Scientist: The most distinctive feature of this site is an arginine on a helix of the target, a halobacterial output domain-containing protein from Natronoarchaeum. Around it lie aspartates, a greasy strand and a proline-bearing loop. The binder is a nanobody, and both chains are numbered sequentially from their first residue. Everything here, structures and shifts in binding alike, is computed; none of it has been measured.
Target sequence: MSDGSDDRDTGRRFTFDPDEQPSTVVTEAVAEVRDLEQDELPPLYDAIDGDRLDDVVRSDDPLPAGEPVRVRFRYAGCEITVTSHGAITVSEVDSDDDR
Starting binder, our first template: QVQLVESGGGLVQAGGSLRLSCAASGNRYSILLAGWYRQTPGSQRELVATILLLGKEEAGNTNYVDSVKGRFTISGDNAKNTVYLQMSSLKPEDTAVYYCNLLLLNNQGGGNAYYWGQGTQVTVSS

Folding the sequences together gives this model.
């Protein structure tokens, strides 16, 4: 029943292609989850270095057994997980605006 | 060019502790991502722990294989360009060669690349 954890109030899933910048897709995804325009969000670099995020997630991965790189951080009232296999999860964790 | 210096392995009794370290030589590099892996003869290297050193936020930046959660801690020291694996409550099953793997950014340009250490033996006696 509460497995609606992948619903709009617990988490939304997005993807990025190898030719996309993960940092750009993150800001787009958060804007959509928060129902905001991108210019209404705080700068991403306040939460994470976007260029380094892009470098880490898009790097060729020498890890044995194909373990994905995973980056987890908070941004704009959301908790974001980015993986090197192209997945982004955005969950709202801030409820102080909708009390 | 880039040399990784691993240390801290050895022989220890079950229940004991060891601290592994892995440093990138020189000050031309920054560590973006680090990992510790282990391997026993006849098997593939297995991920043990990873840490992302992205500069702003460290919460959620570590990952561990289930068999070491609560016993091992990965950490980094950017001032020394070094990554550590603190191993506690060691078990005979932890016996392996441990390798560090670093994703290094060349501060003088040229991008980033992964580098492996030579490995250090950890032996846990019962």

Colleague: The arginine is target R52. In the starting model, binder L32 in CDR1 and L54 in CDR2 both rest against it. Binder L52 reaches strand residue V71, while Y114 in CDR3 sits by the loop at D60, D61 and P62.

Scientist: Rate K56T+Y114R: helps, hurts, or neutral? One edit is in CDR2, the other in CDR3.

Colleague: Neutral, by the prediction, so the template stays as it is. Binder K56 lies against target A47; T56 instead hydrogen-bonds to the A47 backbone and touches I48. Y114 gives up its contacts with D60 and D61 for R114, whose side chain hydrogen-bonds to the backbone of D61 and P62 and lies against P62 and P64. Perhaps the new polar contacts merely replace what the old side chains supplied.

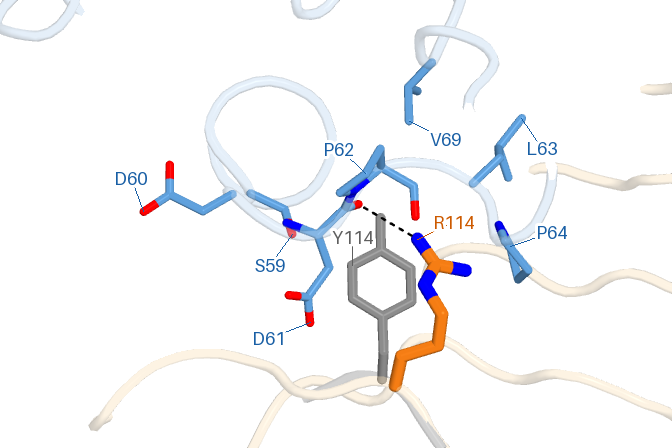
Close-up of Y114R, with the old side chain gray, the new one orange and target residues including D61, P62 and P64 blue. In every panel, a dashed line is a polar contact in that particular model; a bond that most other predictions lack is treated as absent in the text.

Scientist: Does L52W reduce how well the binder holds onto the target? It puts a large aromatic ring in the middle of CDR2.

Colleague: Yes, the predicted hold is reduced, and the template is unchanged. L52 sits against target V71 on the strand. With W52 the model settles on no reliable placement, so there are no new contacts to read. Tryptophan is much bulkier than leucine, and may simply be too big here.

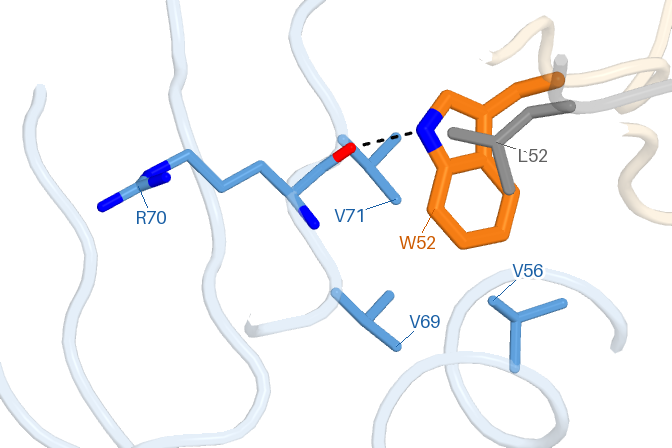
Close-up of L52W, with target residues V56, V69, R70 and V71.

Scientist: If E57N+Y114R were adopted, would it be worth keeping for binding purposes? The arginine returns, now beside a CDR2 edit that removes a negative charge.

Colleague: Yes, predicted binding improves with it, and this pair becomes the new template. E57 only grazes target A47, and N57 has no lasting contact. R114 hydrogen-bonds to the D61 backbone, lies against P64 and now forms a salt bridge with D61. Opposite charges probably favor that pairing, but the two edits came together, so neither can take the credit alone. Elsewhere, the backbones of binder I31 and L53 gain hydrogen bonds to R52, and L33 reaches P62.

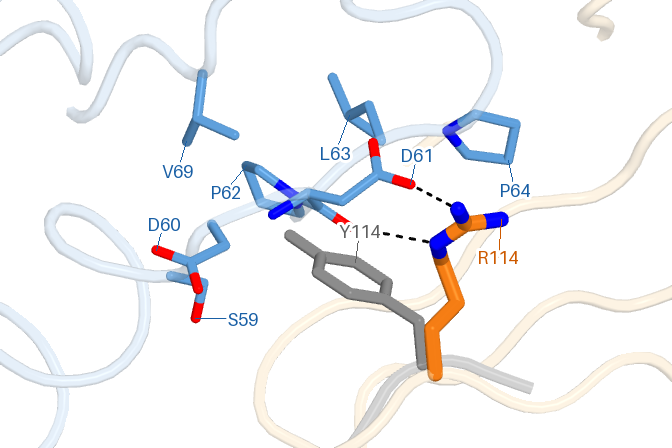
Close-up of Y114R, with target residues including D61, P62, L63 and P64.

Scientist: How should the L103F variant be ranked against the template in binding the target? This CDR3 edit swaps one greasy side chain for a larger, aromatic one.

Colleague: Level with the template in the predictions, so it isn't carried forward. L103 touches target V56 and P62. F103 keeps P62, drops V56 and picks up S59, while binder N112 loses its hydrogen bond to the D55 backbone. Both side chains are hydrophobic, which may be why the exchange costs so little.

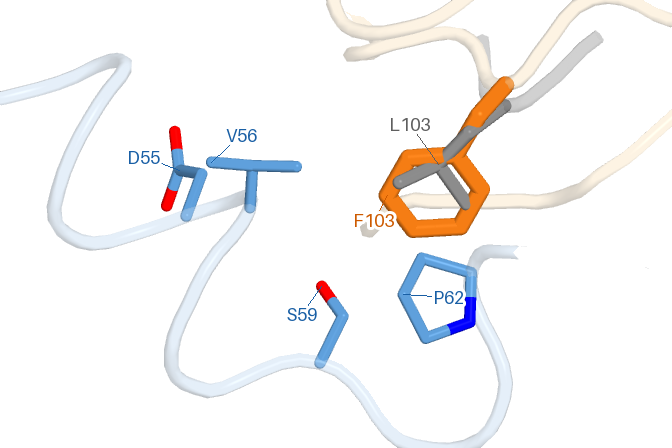
Close-up of L103F, with target residues D55, V56, S59 and P62.

Scientist: Rate L53F+N112K: helps, hurts, or neutral? One edit is in CDR2, the other in CDR3.

Colleague: Hurts, according to the model, and the template stands. Residue 53 holds R52 through its backbone, and that bond survives in F53. N112 hydrogen-bonds to S59 and the D55 backbone; K112 only lies against D55. Contacts from binder L32 to D55, L54 to V56 and N101 to P64 also go. Losing the N112 hydrogen bonds may contribute, but this round can't separate the two edits.

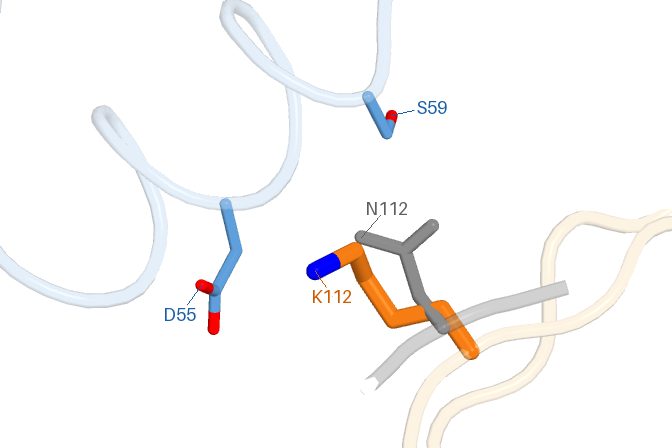
Close-up of N112K, with target residues D55 and S59.

Scientist: Does N57W reduce the binder's hold on the target? The position sits at the CDR2 edge, near the helix residue A47.

Colleague: Yes, the modelled hold is reduced, and N57 stays in the template. N57 has no lasting contact, and W57 manages only a glancing one with A47. Binder N61 gains R72, but the I31 and L53 backbone bonds to R52 disappear, as does L32 against D55. A big ring with so little to rest on probably brings bulk without much benefit.

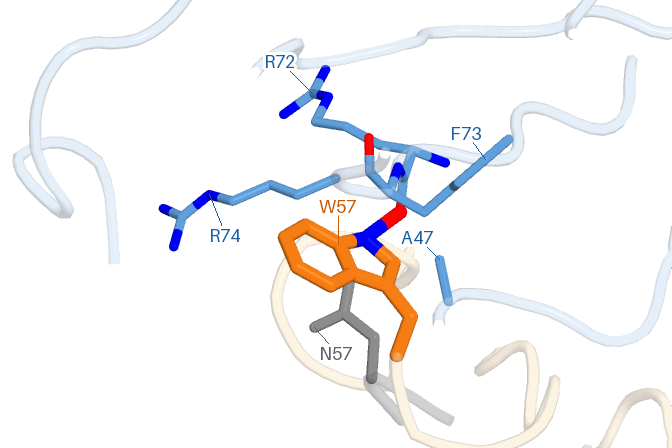
Close-up of N57W, with target residues A47, R72, F73 and R74.

Scientist: If L54D were adopted, would it be worth keeping? It places a negative charge in CDR2, close to R52.

Colleague: No, predicted binding declines sharply, and the template keeps L54. That leucine lies against target I48, R52, V56 and V71, and its backbone bonds with the backbone of D49. With D54 the model finds no dependable placement. An aspartate might be expected to like R52, but a charged side chain is likely a poor match for the greasy I48, V56 and V71.

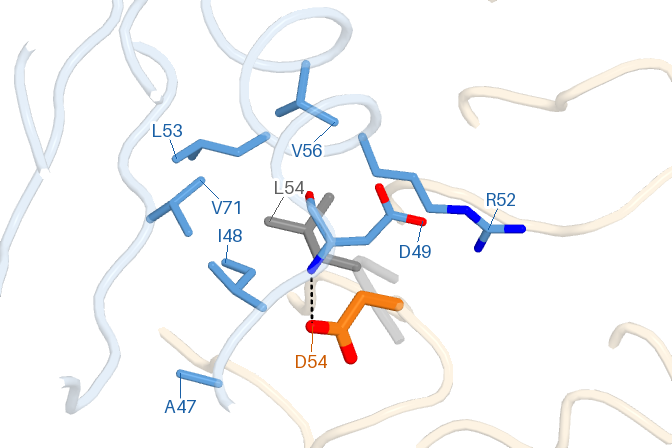
Close-up of L54D, with target residues including I48, D49, R52, V56 and V71.

Scientist: How should the A34G+E58Y variant be ranked against the template? One edit trims a CDR1 side chain; the other trades a charge for an aromatic ring in CDR2.

Colleague: Above it, by prediction, so both edits enter the template. Position 34 has no lasting target contact before or after. E58 has none either, but Y58 lies against I48, V71 and F73 and hydrogen-bonds to the R72 backbone. N61 gains R72, while L33 loses P62 and K56 loses A47. An aromatic ring plausibly suits that greasy patch better than a glutamate, though A34G came along and its share is unknown.

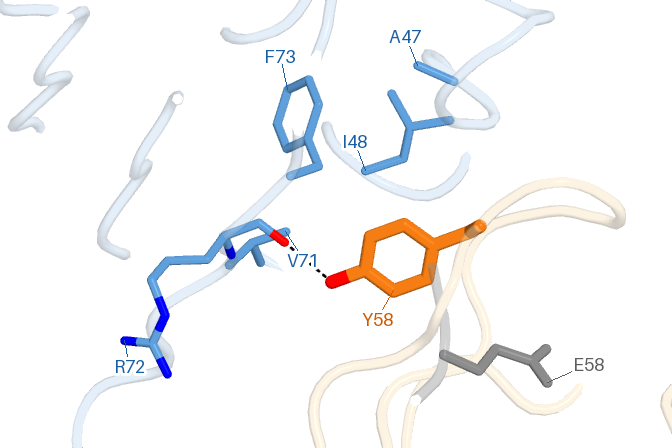
Close-up of E58Y, the old binder laid onto the new pose, with target residues A47, I48, V71, R72 and F73.

Scientist: Rate L52I: helps, hurts, or neutral? The two side chains have the same atoms, branched differently.

Colleague: Hurts, and badly, in the prediction; L52 remains in the template. L52 touches target V69 and V71, and I52 keeps only V71. The L53 backbone bond to R52, the L54 backbone bond with D49 and the N112 bond to the D55 backbone all vanish. Greasiness is nearly unchanged, so the side chain's shape is the likelier problem.

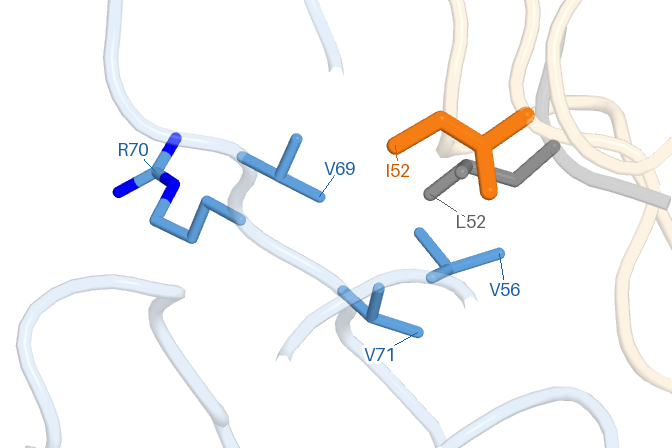
Close-up of L52I, with target residues V56, V69, R70 and V71.

Scientist: Does L53F, now on its own, reduce how well the binder holds on?

Colleague: Yes, the computed hold is reduced, and the template keeps L53. The backbone bond to R52 is there before and after, so the residue's own contact doesn't explain the drop. What goes is at a distance: N61 against R72, L103 against P62 and R114 against L63. The larger ring may be hard to accommodate, but that is a guess.

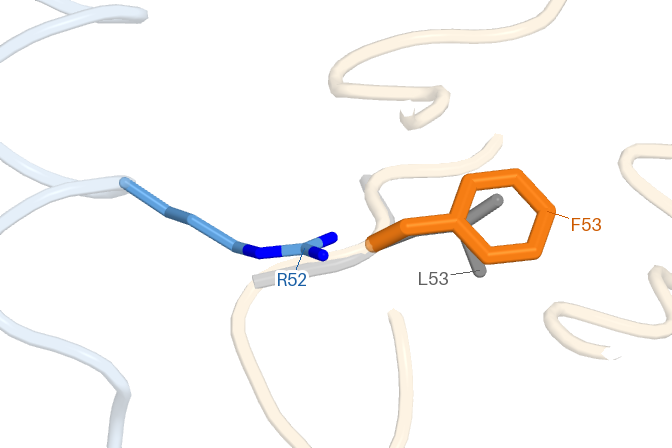
Close-up of L53F, with target residue R52.

Scientist: If G55R+N57Y were adopted, would it be worth keeping? Both edits enlarge side chains in CDR2.

Colleague: No, binding is expected to fall steeply, and neither edit is kept. G55 grazes target D49 and R52, and N57 grazes Y45, D46 and A47. With both replaced, neither new side chain has a trustworthy position. R55 would put a positive charge near R52, a plausible source of repulsion, but the pair can't be pulled apart.

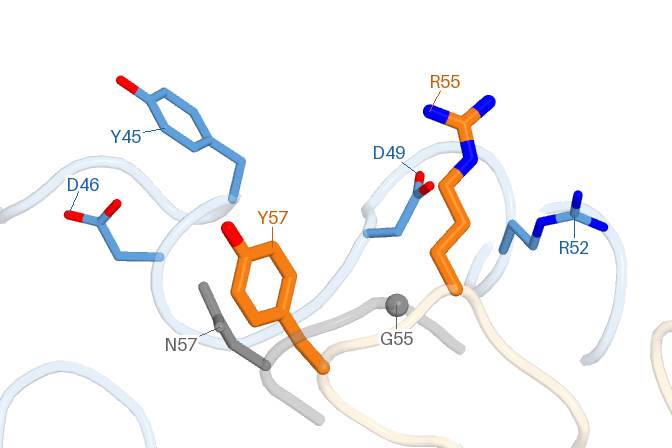
Close-up of G55R and N57Y, with target residues Y45, D46, D49 and R52.

Scientist: How should L33M+K56P be ranked against the template? The first is in CDR1, the second in CDR2.

Colleague: Level with it, as modelled, so the template doesn't change. M33 keeps L33's contact with target L63. K56 has no lasting contact, while P56 lies against Y45. N57 gains D46 and a hydrogen bond to the Y45 backbone, and R114 gains a contact with D61, but L103 loses P62. Methionine is greasy like leucine, which may be why that swap is tolerated.

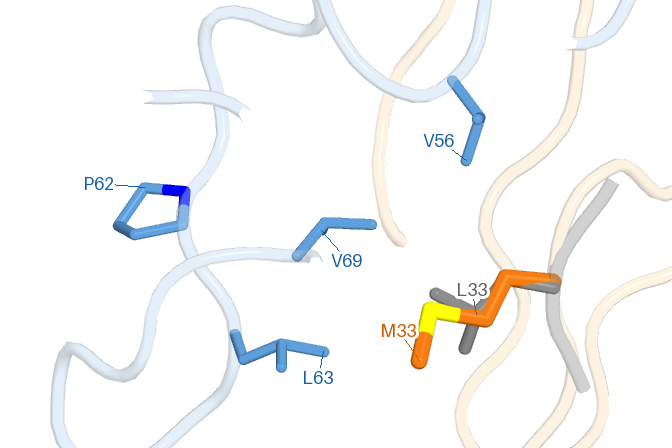
Close-up of L33M, with target residues V56, P62, L63 and V69.

Scientist: Rate L103F on this newer template: helps, hurts, or neutral?

Colleague: Neutral again, by prediction, and L103 stays. L103 touches P62; F103 touches V56, S59 and P62. Against that, N61 loses R72 and N112 loses its bond to the D55 backbone. The wider reach of the larger ring may be offset by those losses.

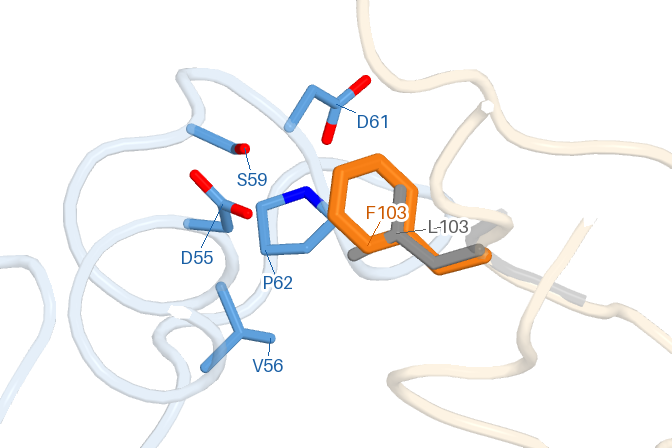
Close-up of L103F, with target residues D55, V56, S59, D61 and P62.

Scientist: Does Y58F reduce the hold? It removes only the hydroxyl from the CDR2 tyrosine.

Colleague: No, the hold is predicted to become firmer, and F58 joins the template. The ring keeps I48, V71 and F73, and only the hydrogen bond to the R72 backbone is lost. Because this edit stands alone, the gain belongs to it. Among such greasy neighbors, a fully nonpolar ring is probably the better fit.

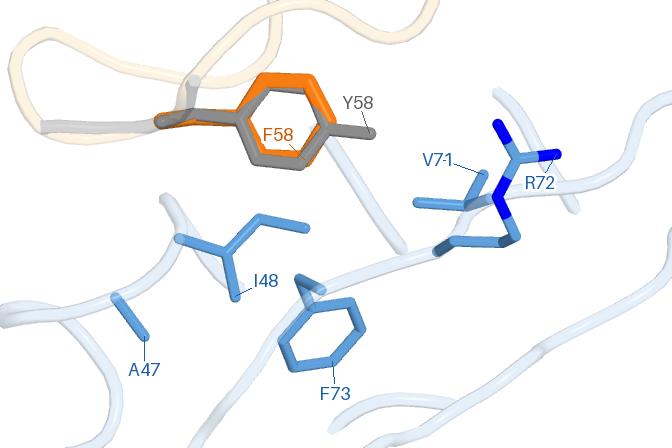
Close-up of Y58F, with target residues A47, I48, V71, R72 and F73.

Scientist: If L103F+N112K were adopted, would it be worth keeping? Both edits are in CDR3.

Colleague: Not especially; predicted binding barely changes, and the template stays put. F103 adds S59 to the V56 and P62 contacts of L103. N112 gives up its hydrogen bonds to S59 and the D55 backbone, while K112 forms a salt bridge with D55. L32 loses V56. The new charge pairing may roughly repay the lost hydrogen bonds.

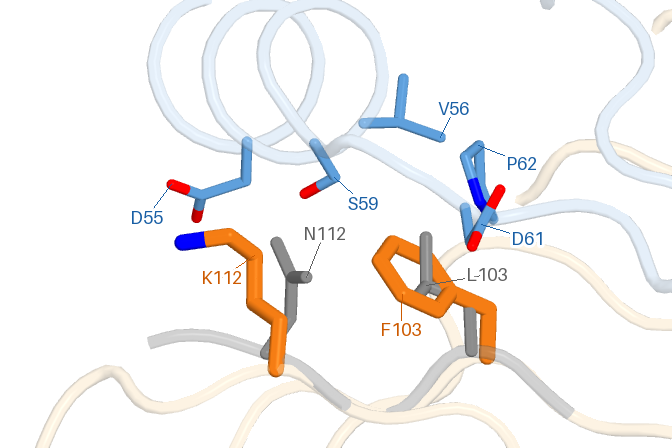
Close-up of L103F and N112K, with target residues including D55, V56, S59 and P62.

Scientist: How should L52I+L53F be ranked against the template? These are neighbors in CDR2.

Colleague: Far below it, in the predictions, so both leucines stay. I52 touches V56 as well as V71, and residue 53 only grazes R52 either way. Y37, R114 and W116 even gain loop contacts, but L33 loses L63 and F58 lets go of V71 and F73. Loss of that greasy contact may matter, though the round doesn't divide the blame.

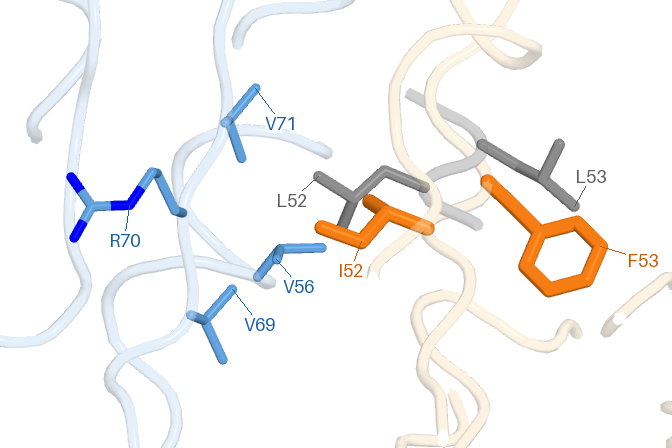
Close-up of L52I and L53F, with target residues V56, V69, R70 and V71.

Scientist: Rate L103F once more, now with F58 in place: helps, hurts, or neutral?

Colleague: Neutral, as predicted, and L103 is retained. F103 keeps V56 and P62 and adds S59, while F58 loses V71 and N112 loses the D55 backbone. Once more, one greasy side chain seems able to stand in for the other.

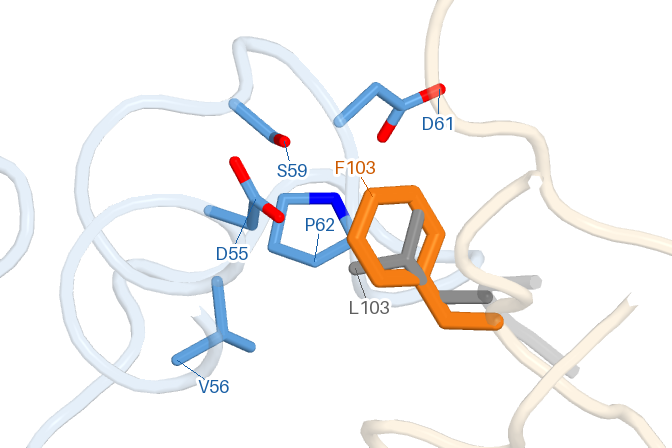
Close-up of L103F, with target residues D55, V56, S59, D61 and P62.

Scientist: Does L52I+N57K reduce how well the binder holds on? The lysine would sit near the target's D46.

Colleague: Yes, the predicted hold is greatly reduced, and the template is untouched. I52 still touches V71, and K57 lies against Y45 and D46 where N57 only grazes them. L105 gains R52, but L54 loses V71 and its backbone bond with D49, and N101 loses P64. Lysine's charge should suit D46, yet any benefit is evidently outweighed. L52I also fared badly alone, so it is a likely contributor.

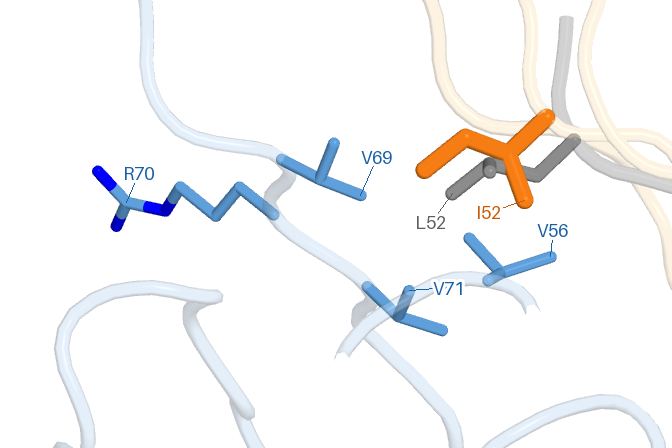
Close-up of L52I, with target residues V56, V69, R70 and V71.

Scientist: If G55N+R114K were adopted, would it be worth keeping? The second edit preserves the positive charge facing D61.

Colleague: No, predicted binding declines sharply, so the template stands. N55 merely grazes Y45, A47 and D49. K114 keeps a hydrogen bond to the D61 backbone and touches D61 and P62, but the salt bridge is gone, along with L63 and P64. F58 also loses I48 and V71. Lysine may be a poorer partner for this loop than arginine, but G55N could be just as responsible.

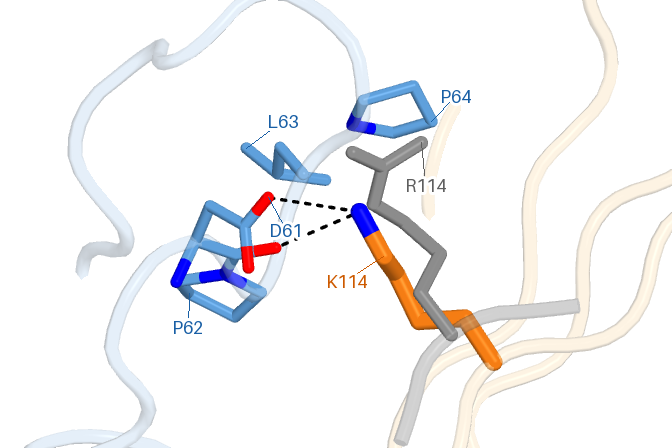
Close-up of R114K, with target residues D61, P62, L63 and P64.

Scientist: Which design leads overall, then?

Colleague: The template carrying A34G, E57N, E58F and Y114R, predicted to bind far better than the start. Confidence in its modelled interface is only moderate, and whether it really binds is unknown.
Best design: QVQLVESGGGLVQAGGSLRLSCAASGNRYSILLGGWYRQTPGSQRELVATILLLGKNFAGNTNYVDSVKGRFTISGDNAKNTVYLQMSSLKPEDTAVYYCNLLLLNNQGGGNARYWGQGTQVTVSS

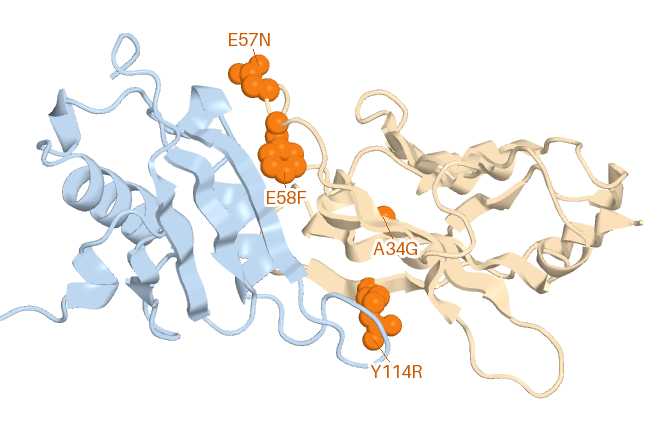
The whole final complex, target pale blue and binder pale orange, with side chains that differ from the start as orange spheres.

Scientist: So what does this target want from a binder?

Colleague: The predictions favor a greasy CDR2 center. Leucine at 54 covers I48, V56, V71 and the flank of R52, and an aspartate there is strongly disfavored. Leucine at 52 meets the strand; tryptophan and isoleucine both lose out, so neither extra bulk nor a different branch is welcome. At 53, phenylalanine looks worse than leucine, even though the contact with R52 is mostly the backbone's.

Scientist: And around that center?

Colleague: Position 58 favors an aromatic ring against I48, V71 and F73, with phenylalanine ahead of tyrosine. Position 114 seems to favor arginine, facing D61 and the loop prolines, but every test there came with a second edit. Position 103 accepts leucine or phenylalanine, so it needs something greasy rather than one exact shape. Asparagine at 112 offers hydrogen bonds to S59 and D55, and lysine may be tolerated.

Scientist: What should a designer avoid?

Colleague: Bulk at 57, where tryptophan alone is predicted to hurt. Replacing G55 looks risky too, though both attempts had a partner edit. And a new contact isn't proof of a better binder: several edits here gain contacts and still rank level or lower.